# Design review: an antibody Fv against ferrous iron transport protein A

The target is ferrous iron transport protein A from the Terrabacteria group.

Target sequence: MENHTLSETKPGQRYIVKEIKDEARLVNRLSSMGLLCGSTIDVCQNNRKQPVLIFTRDTLIAIGREESKKIMVGGFENE

Starting Fv, with heavy and light chains each numbered sequentially: VH: DVQLQESGPGLVKPSQSLSLTCSVTGYSITRGGIWSWIRQFPGNKLEWMGYISYSGGTIFNPSLKSRFSITRDTSKNQFFLKLNSVTTEDTATYYCTRLDFATGALQFWGQGTSVTVSS VL: DIQLTQTTSSLSASLGDRVTISCRASQDVSGNLNWYQQKPDGTVKLLIYYASNLHSGVPSRFTASGSGRDYSLAISNLEQEDIATYFCQQIFSKVWTFGGGTKLEIK

All structures and outcomes here are computed predictions, not measurements.

## 1. Heavy Ser53→Thr

Predicted binding after heavy Ser53→Thr is worse than that of the starting Fv, which remains the working design. In CDR-H2, the serine rests against target Phe55 and hydrogen-bonds to target Asp58. Threonine keeps the hydroxyl but adds a methyl group that may crowd this spot, though the variant yields no reliable pose to confirm it.

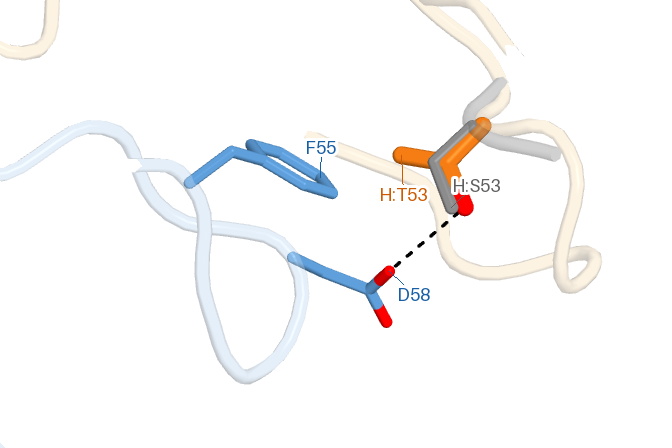
Heavy Ser53→Thr, with the old side chain gray, the new one orange, and target Phe55 and Asp58 blue. These views use one predicted model apiece and draw its polar contacts as dashes; the text goes by what most predictions agree on, which may be fewer bonds.

## 2. Heavy Ile59→Asp

The heavy Ile59→Asp variant shows poorer predicted binding. This CDR-H2 isoleucine only grazes target Asp58. The aspartate cannot be placed with confidence, but repulsion between neighboring carboxylates is a plausible cause.

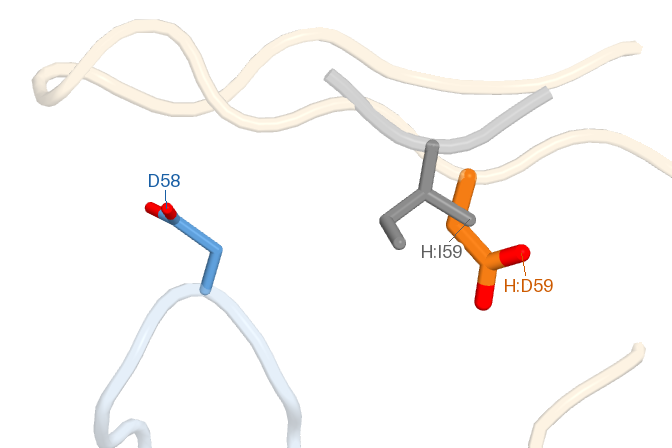
Heavy Ile59→Asp beside target Asp58.

## 3. Heavy Phe101→Trp, light Tyr50→Phe and Val95→Pro

Relative to the working design, these edits lower predicted affinity. Heavy Phe101 in CDR-H3 lies across target Asp42, Cys44 and Phe55. Light Tyr50 in CDR-L2 meets target Gln45, Asn47 and Gln50 and hydrogen-bonds to the Pro51 backbone, while light Val95 has no lasting contact. The variant enlarges one ring, removes a hydroxyl from another and constrains CDR-L3. Its pose is uncertain, and no single edit can be blamed.

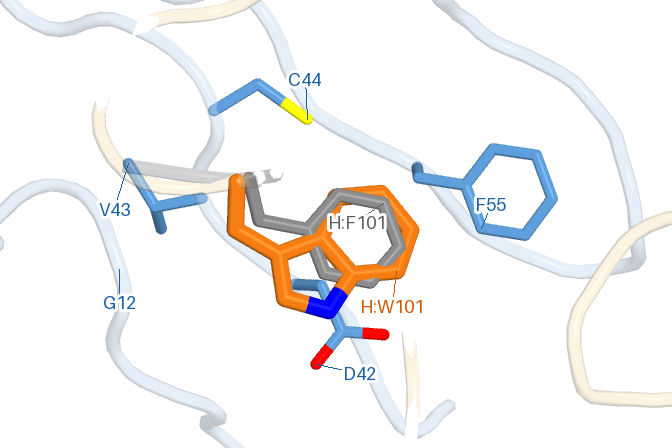
Heavy Phe101→Trp among target Gly12, Asp42, Cys44 and Phe55.

## 4. Heavy Ala102→Ser and Gly104→Pro, light Ser30→Gly

In this variant, modelled recognition of the target is poorer. In CDR-H3, heavy Ala102 skims target Pro11, Gly12 and Cys44, and heavy Gly104 brushes target Cys44 and Gln45. Light Ser30 sits against target Pro51. Proline removes a backbone NH and could distort CDR-H3 beside the target strand, but no dependable pose emerges and the three effects cannot be separated.

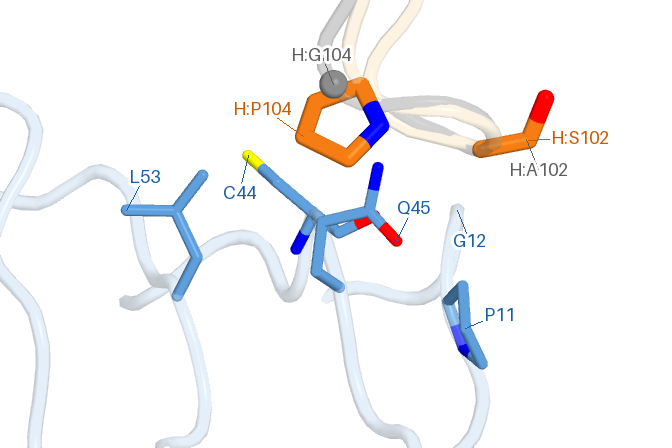
Heavy Gly104→Pro and Ala102→Ser, laid onto the earlier pose, near target Pro11, Gly12, Cys44 and Gln45.

## 5. Heavy Thr103→Glu

For heavy Thr103→Glu, predicted binding strength holds about level, and the edit is not kept. Both residues hydrogen-bond to target Gln45 through their backbone, which probably explains why the side chain can change.

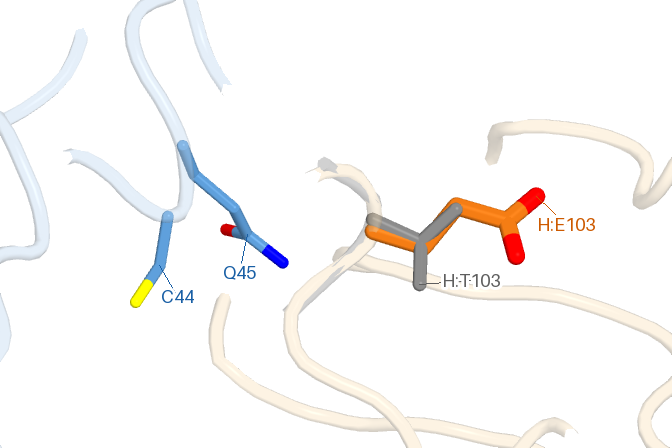
Heavy Thr103→Glu beside target Cys44 and Gln45.

## 6. Heavy Arg31→His and Leu99→Phe, light Tyr49→Gln

The Fv bearing these edits is predicted to hold the target far better and becomes the working design. Heavy Leu99 in CDR-H3 hardly reaches target Leu60, whereas phenylalanine packs against both Leu60 and Cys44. Heavy His31 retains the arginine's backbone hydrogen bond to target Arg14. Light framework position 49 gives up a faint contact with target Gln45, and light Ile91 leaves target Leu53. The added hydrophobic packing is the most visible gain, but the credit belongs to the edits as a group.

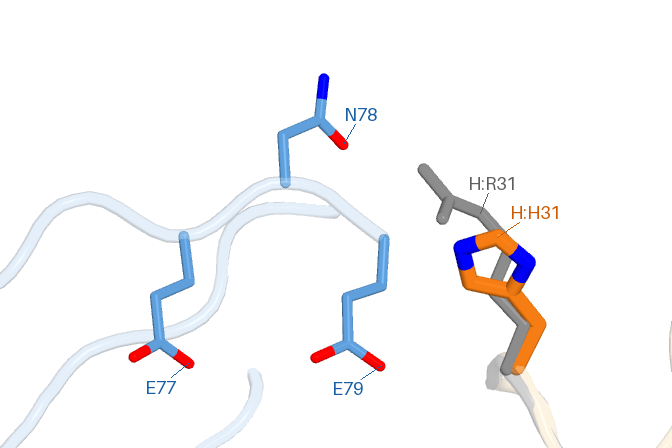
Heavy Arg31→His with target Glu77, Asn78 and Glu79.

## 7. Heavy Phe99→Lys and Phe101→Ile, light Asn53→Phe

Computed binding after these edits is far worse than that of the working design, with no trustworthy pose. The two heavy-chain rings together cover target Asp42, Cys44, Phe55 and Leu60. Removing both and bringing a charge to this largely nonpolar patch is probably costly. Light Asn53, at the fringe of target Asn47, also turns bulky and nonpolar, which may contribute.

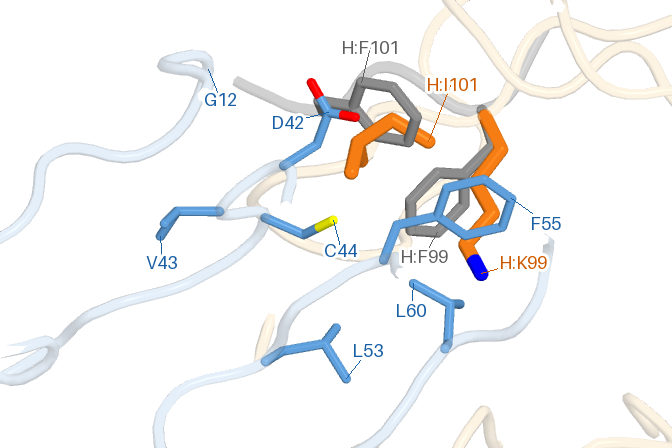
Heavy Phe101→Ile and Phe99→Lys, laid onto the earlier pose, with target Asp42, Cys44, Phe55 and Leu60.

## 8. Light Asn32→Ile

The light Asn32→Ile variant shows better predicted binding and is carried forward. The CDR-L1 asparagine scarcely meets target Leu53, while isoleucine packs against it, suggesting that this patch prefers a nonpolar partner. Light Ser30, Ile91 and Phe92 also settle onto target Pro51, Leu53 and Ala62, respectively, although heavy His31 loses its backbone bond to target Arg14.

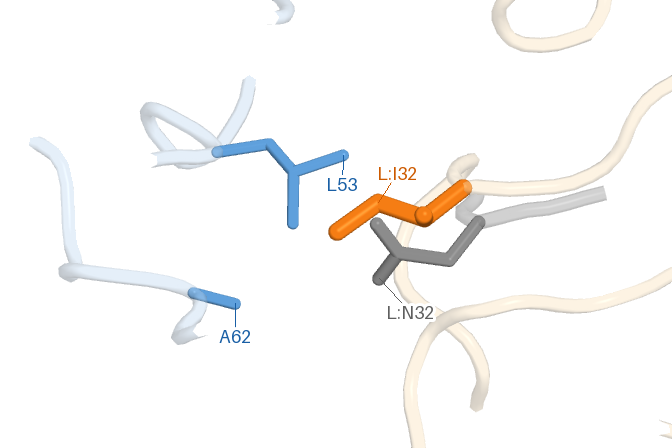
Light Asn32→Ile with target Leu53 and Ala62.

## 9. Light Tyr50→Ser

Against the working design, light Tyr50→Ser raises predicted affinity, and the edit is kept. Tyrosine leans on target Gln45 and Asn47, whereas serine hydrogen-bonds to both. These amide-bearing residues appear better served by a small polar group than by a ring.

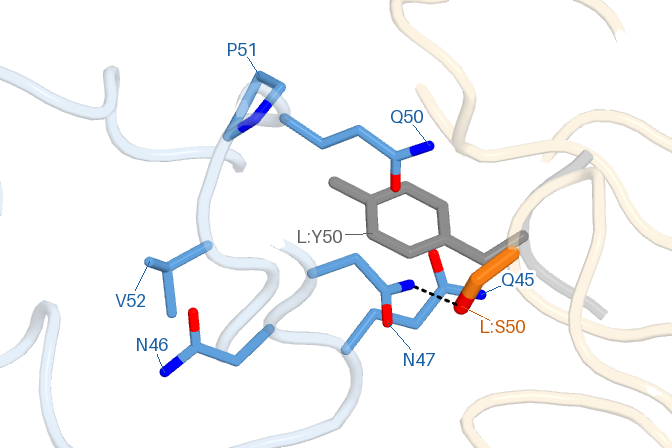
Light Tyr50→Ser near target Gln45, Asn47, Gln50 and Pro51.

## 10. Heavy Ser53→Lys

With heavy Ser53→Lys, modelled recognition is far poorer. Lysine still touches target Phe55 and forms a salt bridge with target Asp58 plus a hydrogen bond to its backbone. However, heavy Tyr51 loses its bond to that backbone, and light Ser50 trades its bond to target Asn47 for packing. Together with the threonine result, this suggests that a larger residue here disturbs the interface, even when its charge is complementary.

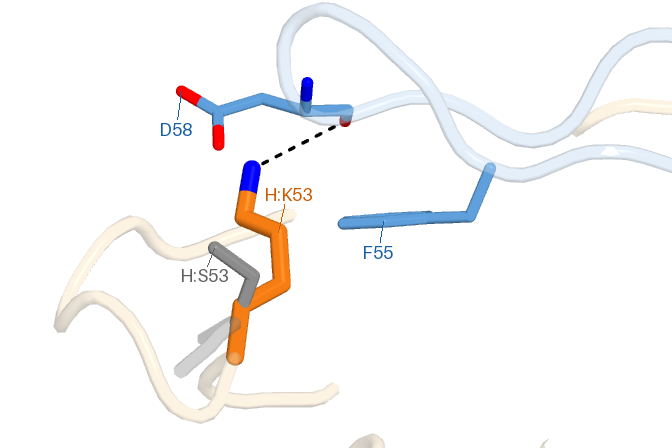
Heavy Ser53→Lys beside target Phe55 and Asp58.

## 11. Heavy Ser53→Thr and Phe101→Trp, light Ser50→Phe

For this variant, expected binding strength shrinks sharply, and the pose shifts. Heavy Thr53 stays on target Phe55 but lacks the bond to Asp58. Heavy Trp101 lies on target Cys44 and Leu60, giving up the phenylalanine's contacts with Asp42 and Phe55 and its backbone bond to Gly12. Light Phe50 rests on target Gln50 and Pro51 instead of bonding to Gln45 and Asn47. Heavy Tyr54 also releases target Arg14 and Asp42. New contacts, such as heavy Phe99 with target Leu53, apparently cannot compensate.

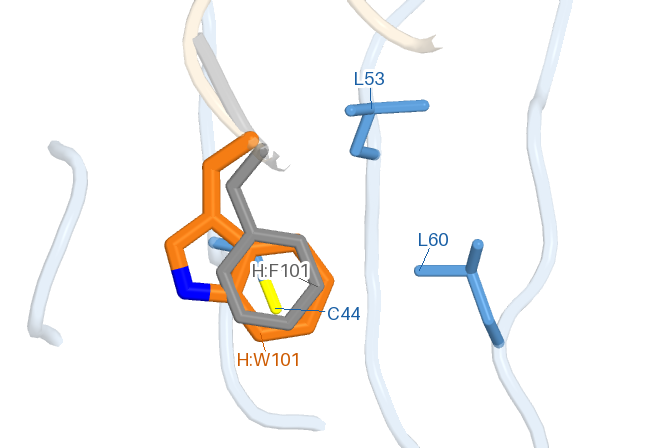
Heavy Phe101→Trp, with the old binder laid onto the new pose, near target Cys44, Leu53 and Leu60.

## 12. Light Ser30→Leu

The Fv bearing light Ser30→Leu is predicted to bind about as well as the working design, which stays unchanged. Either side chain contacts target Pro51. Heavy His31 regains its bond to target Arg14, while heavy Gly104, light Ile32 and light Asn34 lose contacts with target Cys44, Pro51 and Gln45, respectively. The extra bulk brings no evident benefit.

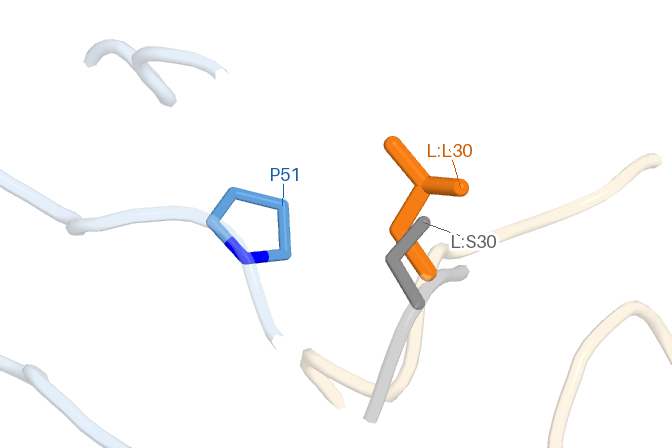
Light Ser30→Leu beside target Pro51.

## 13. Heavy Phe99→Leu and Phe101→Trp, light Ser30→Leu

Predicted binding after these edits is far worse than that of the working design. Heavy Leu99 loses the packing against target Cys44 and Leu60, while light Leu30 stays on target Pro51. Heavy Trp101 keeps the phenylalanine's contacts, adding packing on target Gly12 and a hydrogen bond to Asp42. The contacts alone do not explain so large a drop.

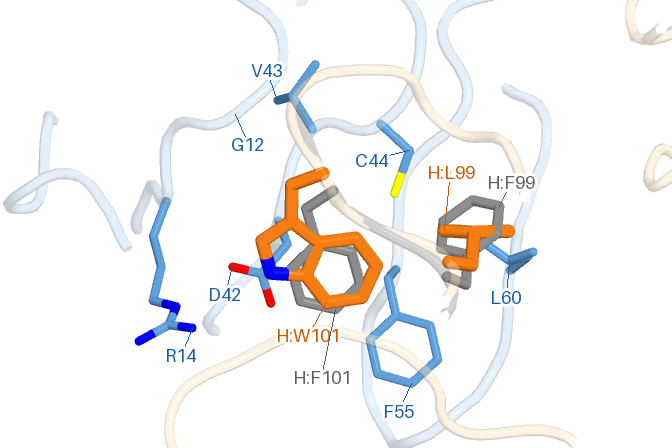
Heavy Phe101→Trp and Phe99→Leu among target Gly12, Asp42, Cys44, Phe55 and Leu60.

## 14. Heavy Tyr54→Asn

The heavy Tyr54→Asn variant shows essentially unchanged predicted binding and is not adopted. The CDR-H2 tyrosine lies against target Arg14 and Phe55 and hydrogen-bonds to Asp42, while asparagine only grazes the first two. New contacts from heavy Ser53 to target Asp58 and light Ser50 to target Asn47 may offset the loss.

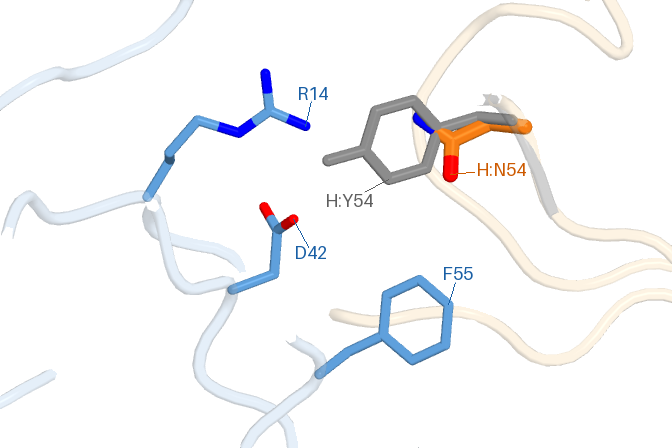
Heavy Tyr54→Asn with target Arg14, Asp42 and Phe55.

## 15. Heavy Tyr54→Glu

Heavy Tyr54→Glu keeps computed affinity near that of the working design, so tyrosine stays. A salt bridge to target Arg14 replaces the ring's packing and the bond to target Asp42, apparently an even trade.

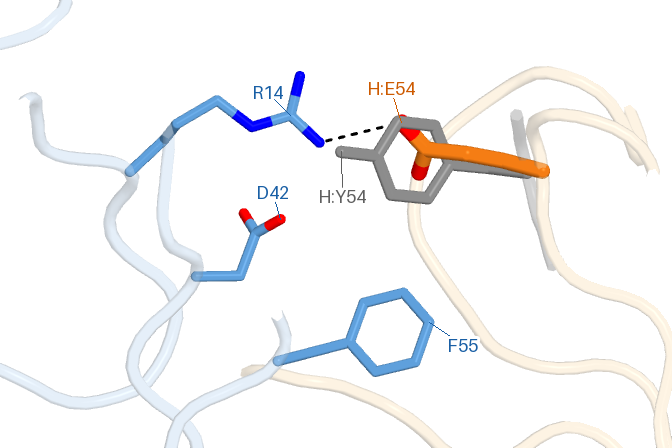
Heavy Tyr54→Glu with target Arg14, Asp42 and Phe55.

## 16. Heavy Phe99→Leu

In the heavy Phe99→Leu variant, modelled recognition is about the same, and phenylalanine stays. Leucine loses target Cys44 and only brushes Leu60, so the ring's packing seems dispensable in this background. That cautions against crediting it alone for variant 6. Since light Ser30→Leu is also neutral alone, the drop in variant 13 points to heavy Trp101 or to the combination.

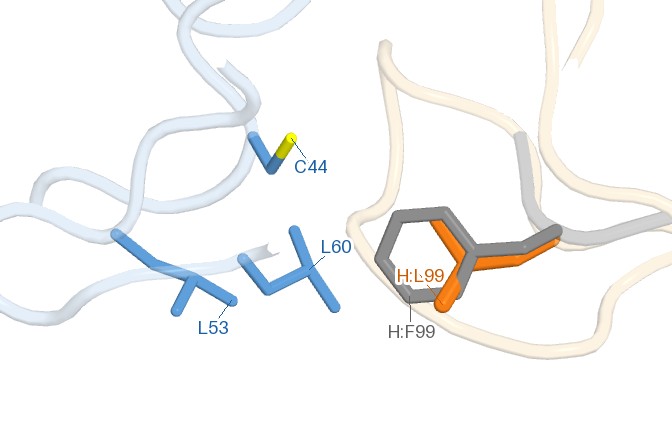
Heavy Phe99→Leu near target Cys44, Leu53 and Leu60.

## 17. Light Ser30→Gly, Asn34→Lys and Ile91→Leu

With these edits, predicted binding strength stays about level, and none is kept. Light Gly30 loosens from target Pro51, light Lys34 preserves the hydrogen bond to target Gln45, and light Leu91 contacts target Leu60 in place of Leu53. Heavy Gly104 loses its backbone bonds to target Cys44 and Gln45, but light Gly31 and Ser50 gain contacts with that glutamine, perhaps compensating.

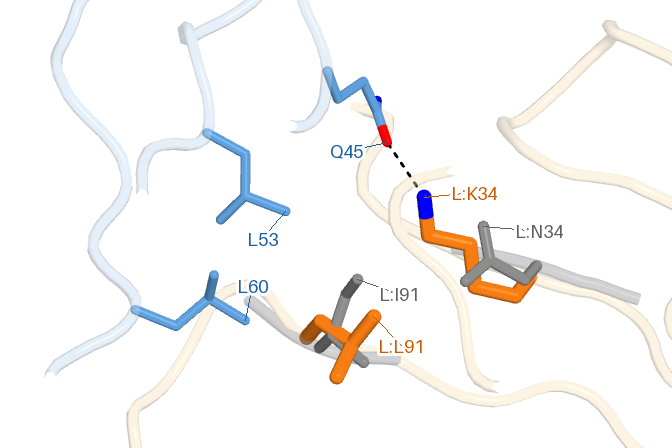
Light Ile91→Leu and Asn34→Lys with target Gln45, Leu53 and Leu60.

## The final design and what the target wants

The best design is variant 9, predicted to bind far better than the start, with a confidently modelled interface. It carries heavy Arg31→His and Leu99→Phe with light Asn32→Ile, Tyr49→Gln and Tyr50→Ser.

Final sequence: VH: DVQLQESGPGLVKPSQSLSLTCSVTGYSITHGGIWSWIRQFPGNKLEWMGYISYSGGTIFNPSLKSRFSITRDTSKNQFFLKLNSVTTEDTATYYCTRFDFATGALQFWGQGTSVTVSS VL: DIQLTQTTSSLSASLGDRVTISCRASQDVSGILNWYQQKPDGTVKLLIQSASNLHSGVPSRFTASGSGRDYSLAISNLEQEDIATYFCQQIFSKVWTFGGGTKLEIK

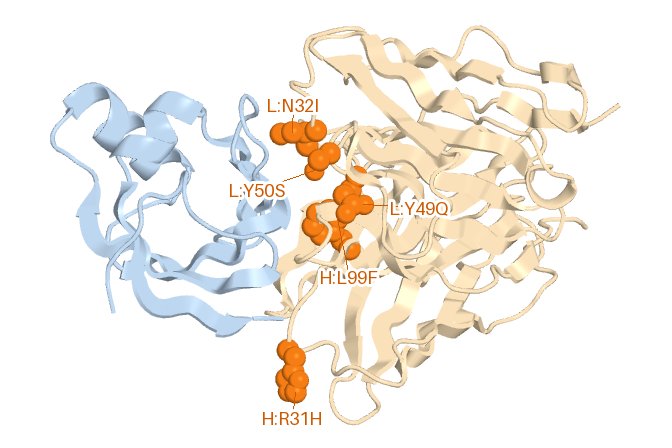
The final complex, with the target pale blue, the binder pale orange and side chains that differ from the start as orange spheres.

The predictions favor nonpolar cover over the target's strands. Heavy Ile34, Phe99 and Phe101 and light Trp96 cover target Cys44, Phe55 and Leu60, while light Ile32 and Ile91 meet target Leu53. Around that patch, they favor small hydrogen-bonding side chains: heavy Ser53 and Ser55 at target Asp58, and light Ser50 at target Gln45 and Asn47. Single edits give the firmest support to light Ile32, light Ser50 and heavy Ser53.

Heavy positions 54 and 103 and light position 30 tolerate the single edits tried, and heavy 99 accepts leucine or phenylalanine. The predictions disfavor enlarging heavy Ser53 or placing aspartate at heavy 59, near target Asp58. They also favor keeping heavy Phe101, since every variant replacing it fares worse, although none changes it alone.